Client: What surface does this minibinder cover on the cupin type-2 domain of SCO3923, an uncharacterized protein from Streptomyces coelicolor?

The target sequence is: LYALDAGTTDSQKPHAQDEVYFVVSGRAAITVGMETTQVARGSVVYVPAGVAHKFHHISEDLRVLVVF

The starting binder, 93 residues long, is: SMLRIMLALTRQLKAIYQSQIAKVEAKLPNDDGEAPEPGEMYVLYQLPGAEPVPAMKRFQRLSRRHQLMMLRGYLRMVKVKERMLERQIAAAQ

Co-folded model of the target and the binder:
């Protein structure tokens, strides 16, 4: 379970595997490659292998289940 | 315990995929739907009432067949995670 408090920024290097992020709680933006999208509780996001991504603009404490 | 919390969350995600698969299965096939693009982000689910983000709209533009292939593929991964957590909990008893 991945946890990021409001006001923090997370930066991750590309992963070798596709990942699915299930946003359990919180509100933030995620940038994947050059695309930014908004996520909130209930969002299920697919992030392709080999693409850099980060969570940012975390407005509510973020808790994410990662499946790969 | 953390293992039981993770199992509950994994089961919630499994239920989301099962529900979404059922919804897509009820649709008519769309031969002019898009195919997945390598390297693209997709949003596979948002809570009811949420305004669809562009990555969700991109998923919605995929053909019915490709939506099902993606959802069924990831459901398989979630089921594997569920079984691993169940084994870990049983081993800890």
């Amino acid at each position: 379970l991945y946890a990021l408090d409001a006001g923090t920024t997370d930066s991750q290097k590309p992963h070798a595997q596709d990942e699915v992020y299930f946003v359990v709680s919180g509100r933030a933006a995620i940038t994947v490659g050059m695309e930014t999208t908004q996520v909130a509780r209930g969002s299920v996001v697919y992030v392709p292998a080999g693409v850099a991504h980060k969570f940012h603009h975390i407005s509510e404490d973020l808790r994410v289940l990662v499946v790969f | 315990s953390m293992l039981r919390i993770m199992l509950a969350l994994t089961r919630q995600l499994k239920a989301i995929y099962q529900s979404q698969i059922a919804k897509v299965e009820a649709k008519l096939p769309n031969d002019d739907g898009e195919a997945p693009e390598p390297g693209e982000m997709y949003v596979l689910y948002q809570l009811p009432g949420a305004e669809p983000v562009p990555a969700m709209k991109r998923f919605q533009r995929l053909s019915r067949r490709h939506q099902l292939m993606m959802l069924r593929g990831y459901l398989r991964m979630v089921k594997v995670k569920e079984r691993m957590l169940e084994r870990q909990i049983a081993a800890a008893q």

Consultant: It covers a largely hydrophobic surface of beta strands, including target V20, F22, V24, V44 and Y46, with charged D18, E35 and R41 nearby. The binder's first strand pairs with the backbone of target V44 and Y46, while its helices and loops supply side-chain contacts. All structures and effects on binding described here are computed, not measured. Each variant is compared with the parent sequence, meaning the best design up to that point.

Client: What does Y45→L do in the binder's first strand?

Consultant: It is predicted to impair binding. Like tyrosine, leucine lies against target V44 and forms a backbone hydrogen bond with it, so the local contacts don't explain the loss. Elsewhere, binder L13 loses target V44 and binder Y74 gains target D18, which may reflect a shift in fit. The parent keeps Y45.

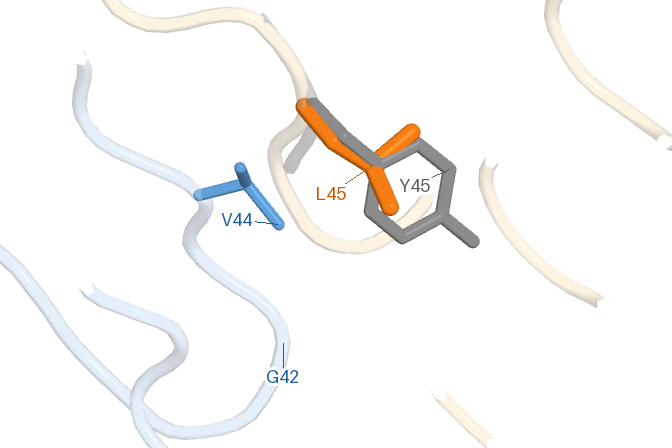
Binder Y45→L beside target G42 and V44, with the old side chain gray, the new one orange and target residues blue. These views use one predicted model apiece and draw its polar contacts as dashes; a bond that most other predictions lack is treated as absent in the text.

Client: How about E40→W + L44→W, in a loop and the strand that follows it?

Consultant: That is a large predicted loss. In the parent, binder E40 sits near the like-charged target E35, and binder L44 rests against target V44 and Y46. The variant cannot be placed reliably on the target. The bulky tryptophans may crowd the strand pairing, but neither can be blamed individually.

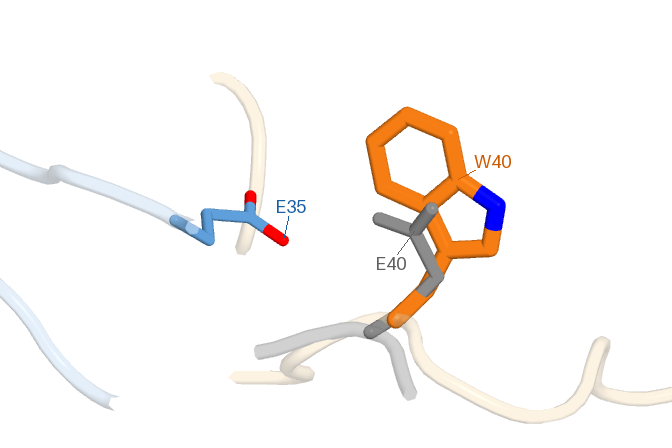
Binder E40→W near target E35, with the old binder superimposed on the new pose.

Client: And R58→N, in the second helix?

Consultant: It is predicted to destabilize the complex severely. Binder R58 forms a salt bridge with target E35, which the shorter, neutral asparagine cannot reproduce, and no dependable bound arrangement emerges. Since this change comes alone, it suggests that the charge pair is an important anchor.

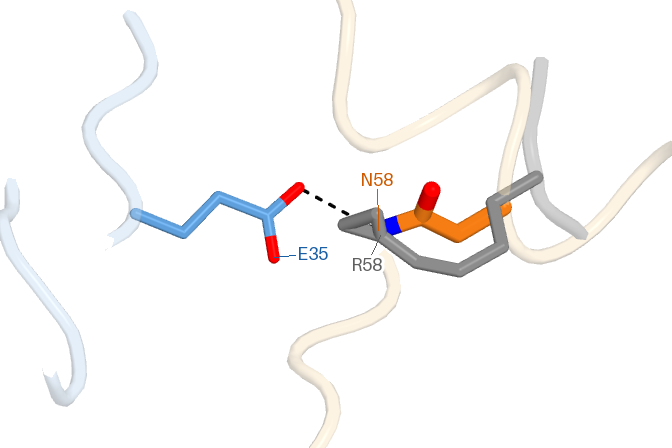
Binder R58→N, shown with target E35.

Client: What happens with Y17→V + K81→F, in the first and third helices?

Consultant: Predicted binding is about the same, so neither is kept. Binder Y17 only grazes target V20 and V44, and valine makes no consistent contact. Binder F81 settles against target V67, which lysine merely brushes. Other contacts come and go: binder M77 trades target F68 for V20, binder M2 gains target L1, and binder L44 loses target Y46. These shifts may cancel out.

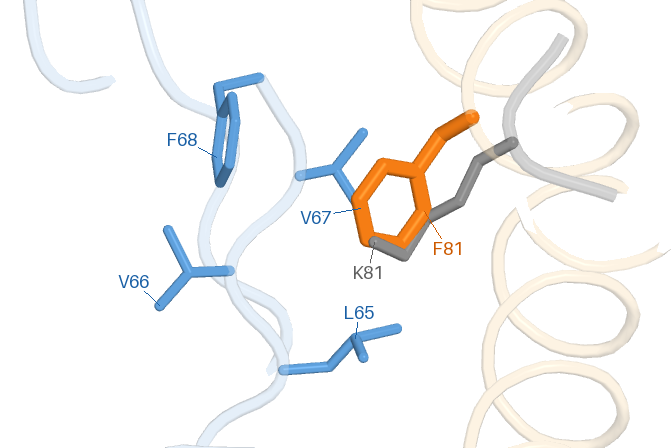
Binder K81→F alongside target L65, V66, V67 and F68.

Client: How does L47→E fare, in the loop after the first strand?

Consultant: It is computed to be unfavorable. Glutamate keeps leucine's contacts with target R41 and G42 and even adds a salt bridge to R41. One possible reason is that drawing a carboxylate partly out of water costs more than the new pairing returns. Binder L47 stays.

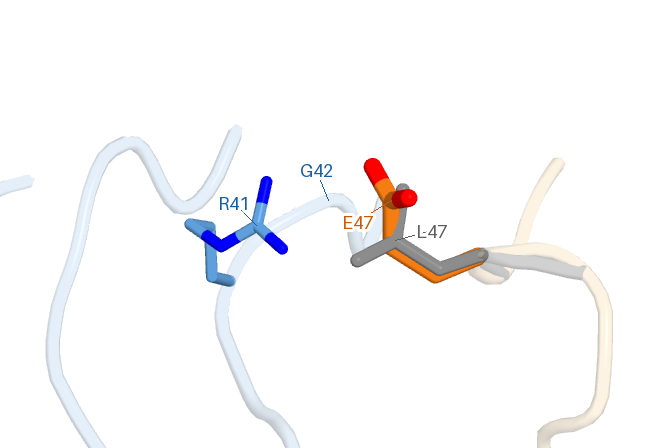
Binder L47→E next to target R41 and G42.

Client: What about Y17→I + E40→K, in the first helix and the loop before the strand?

Consultant: This variant is predicted to improve binding and becomes the parent sequence. Binder I17 has no persistent target contact here, where tyrosine had only faint ones. Binder K40 replaces a negative charge near target E35 and lightly touches target E35, Y46 and P48. Relief of repulsion is plausible even without a salt bridge, though the two changes cannot be credited separately.

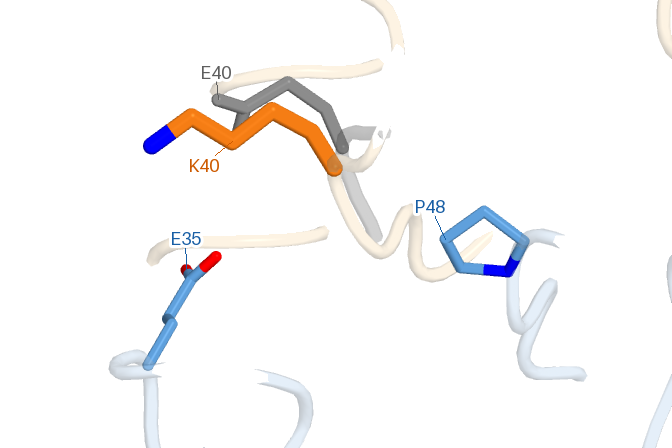
Binder E40→K with target E35 and P48.

Client: What comes of M6→I + L44→M, in the first helix and the strand?

Consultant: The pair is computed to be neutral and is not carried forward. Either residue at binder position 6 only skims target L1 and L65. Binder M44 retains the backbone hydrogen bond and packing with target V44 but gives up target Y46, as does binder M70, while binder M77 gains target V20. A flexible hydrophobic side chain seems tolerable at 44.

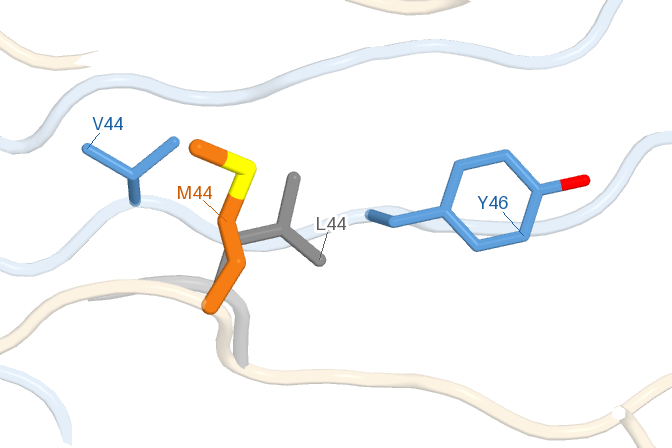
Binder L44→M beside target V44 and Y46.

Client: And M41→L + L47→W, in the loops flanking the strand?

Consultant: Together they are predicted to impair binding. Binder M41 reaches target V32, E35, T37 and V45, whereas leucine misses E35. Binder W47 still touches target G42 but loses R41. Binder V43 and M70 also part from target V45 and Y46, respectively. Both replacements are hydrophobic, so shape probably matters, although either could be responsible.

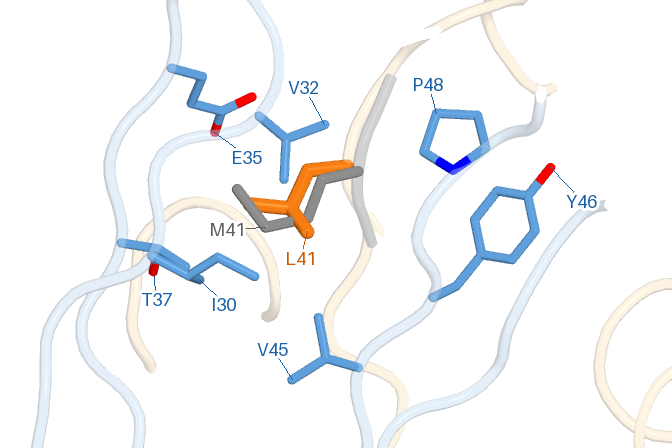
Binder M41→L among target I30, V32, E35, T37, V45, Y46 and P48.

Client: What is the effect of Q12→E + L28→E, in the first helix and a loop?

Consultant: There is no appreciable predicted difference, and the parent stands. Binder E12 lies against target F22 as glutamine does, and position 28 has no stable target contact in either form. Binder Y74 picks up packing and a hydrogen bond with target D18, without an evident net benefit.

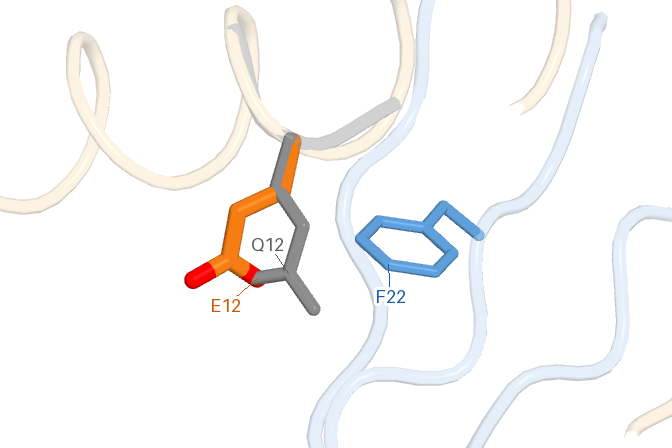
Binder Q12→E next to target F22.

Client: How about Q12→R + V53→T, the latter in the loop before the second helix?

Consultant: That gives a predicted loss. Binder R12 still meets target F22, while position 53 exchanges valine's packing against target Q38 for threonine's hydrogen bond to target T37. Binder V43 and M70 again lose target V45 and Y46. The hydrogen bond may not repay the lost packing, but the arginine could also contribute.

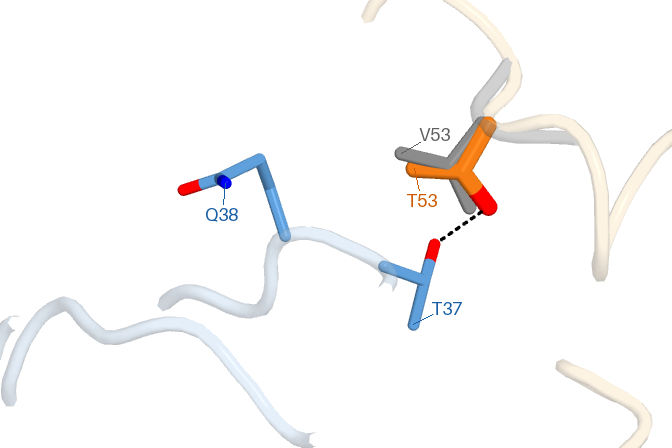
Binder V53→T with target T37 and Q38.

Client: What does Q20→M + G39→N do, in the first helix and the loop before the strand?

Consultant: It leaves predicted binding essentially level, so neither change is adopted. Binder position 20 has no lasting target contact with either side chain. Binder N39 leans on target V51, which glycine scarcely reaches, but binder Q12 loses target F22 and binder M70 loses target Y46, perhaps offsetting that addition.

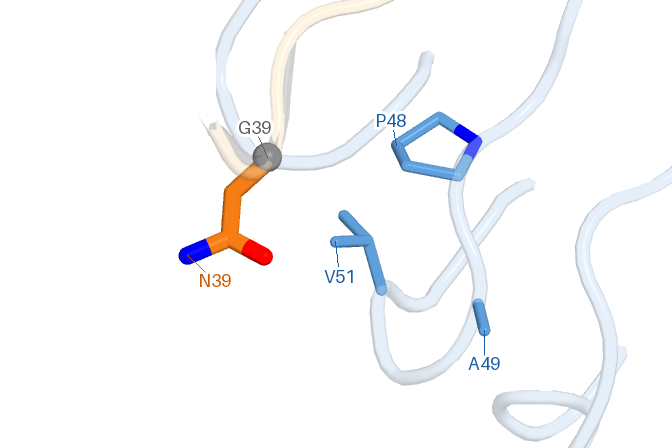
Binder G39→N near target P48, A49 and V51.

Client: And L13→E, in the first helix?

Consultant: It is predicted to stabilize the complex, and E13 joins I17 and K40 in the parent sequence. Binder L13 contacts target F22 and V44, while glutamate keeps only F22. Binder Y74 moves from target Y46 onto V44 and V67, and binder Q12 and V43 lose target F22 and V45, respectively. Repacking of the third helix might help, but the contacts don't clearly explain why a charge is favored beside this hydrophobic patch.

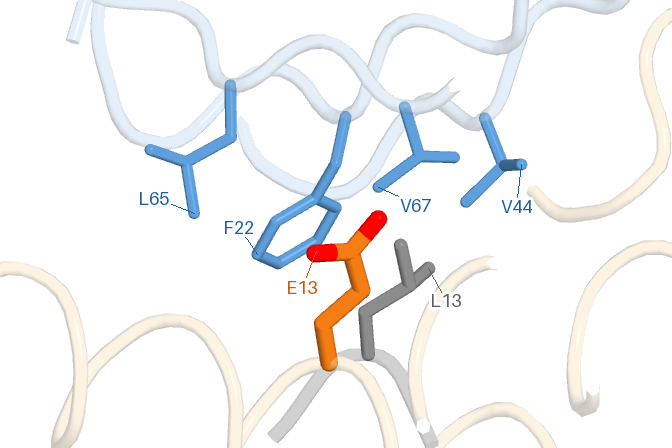
Binder L13→E with target F22, V44, L65 and V67.

Client: What happens with the loop changes G39→V + V53→L?

Consultant: They are computed to be strongly unfavorable. In the parent, binder G39 only brushes target P48 and V51, and binder V53 does the same with target T37 and Q38. The variant's placement is too uncertain to read new contacts from. Branched valine could strain a loop that accepts glycine or asparagine, or leucine could be too large at 53.

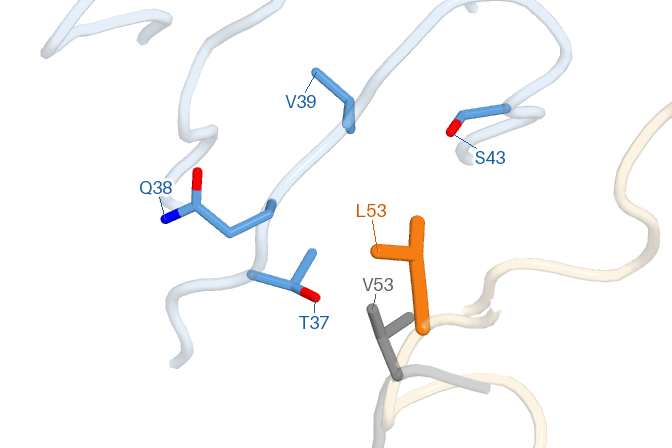
Binder V53→L near target T37, Q38, V39 and S43.

Client: How does G73→K + Y74→V fare, in the third helix?

Consultant: It brings a slight predicted gain, and both changes enter the parent sequence. Where glycine has no regular contact, binder K73 forms a salt bridge with target D18 and both hydrogen bonds to and lies against target Y46. Binder V74 keeps target V20 and swaps V44 and V67 for Y46.

Binder I17 also takes over from I16 on target F22, and binder M77 gains target E19 and V20, while binder Y42 and L44 lose their packing with target Y46. These trades may explain why the benefit is small, and it belongs to the pair.

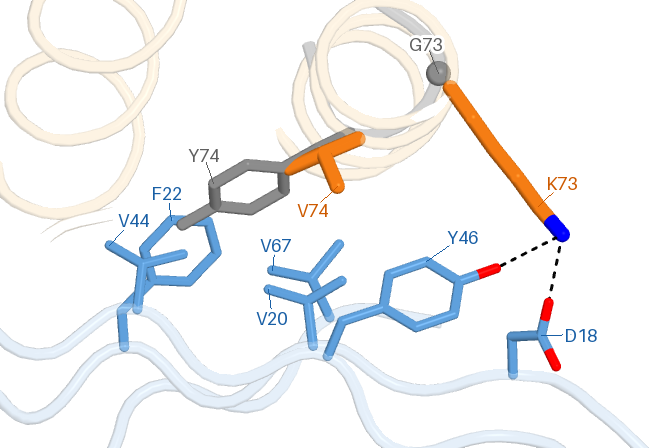
Binder G73→K + Y74→V amid target D18, V20, F22, V44, Y46 and V67.

Client: What about Y42→L + A55→L, in the strand and the second helix?

Consultant: This variant is predicted to impair binding greatly. Binder L42 preserves the backbone hydrogen bond with target Y46 and adds packing there, and binder L55 presses against target T37, which alanine hardly touches. However, binder L44 loses its packing with target V44, and binder K73 and V74 lose theirs with target Y46. The new local contacts may come at the expense of the wider fit.

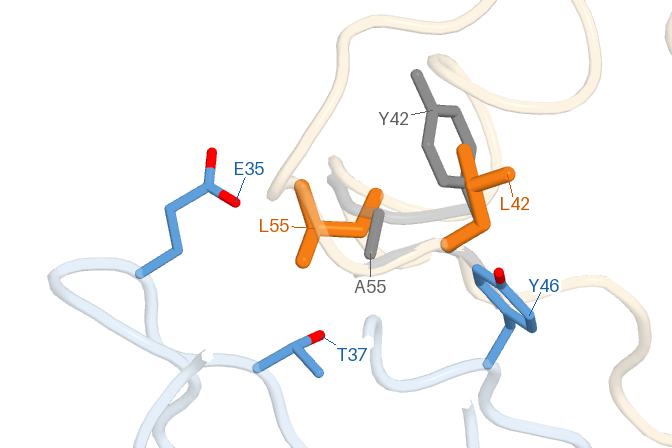
Binder Y42→L + A55→L beside target E35, T37 and Y46.

Client: Which design comes out best overall?

Consultant: The one carrying L13→E + Y17→I + E40→K + G73→K + Y74→V. It is predicted to bind far better than the start, and its interface is modelled with confidence.

Its sequence is: SMLRIMLALTRQEKAIIQSQIAKVEAKLPNDDGEAPEPGKMYVLYQLPGAEPVPAMKRFQRLSRRHQLMMLRKVLRMVKVKERMLERQIAAAQ

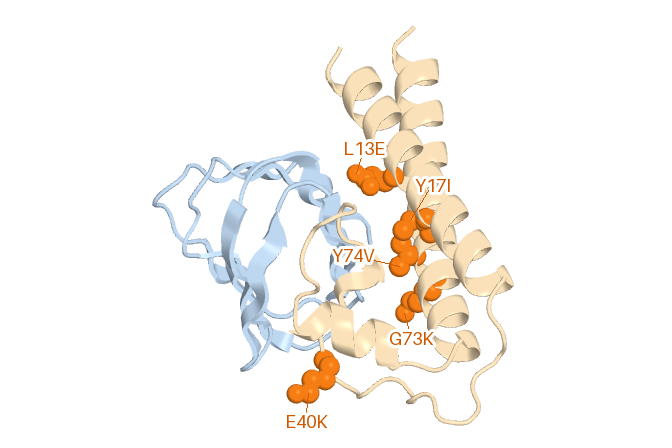
The whole final complex, with the target pale blue, the binder pale orange and side chains that differ from the start as orange spheres.

Client: So what does this target want from a binder?

Consultant: The predictions favor a paired strand surrounded by closely fitted, mostly hydrophobic side chains. Binder Y42, L44 and Y45 bond to the backbone of target Y46 and V44, with tyrosine preferred over leucine at 45. Flanking them, binder M41 covers target I30, V32, E35 and T37, and binder L47 meets target R41 and G42. From the helices, binder L9, I17, M70, V74, M77 and V78 cover the patch around target V20, F22, V24, Y46 and V67. Binder position 13 is an exception, where glutamate is favored over leucine.

Near the target's acidic residues, the predictions favor positive charge, most clearly binder R58 against target E35. Binder K40 near target E35 and binder K73 against target D18 fit that pattern, though each arrives with a second change.

They argue against replacing binder R58 with asparagine or L47 with glutamate. The most costly pairs are E40→W + L44→W, G39→V + V53→L and Y42→L + A55→L, with smaller predicted losses for M41→L + L47→W and Q12→R + V53→T. An added salt bridge, hydrogen bond or hydrophobic contact does not by itself ensure a predicted gain, so judge it together with the packing around it.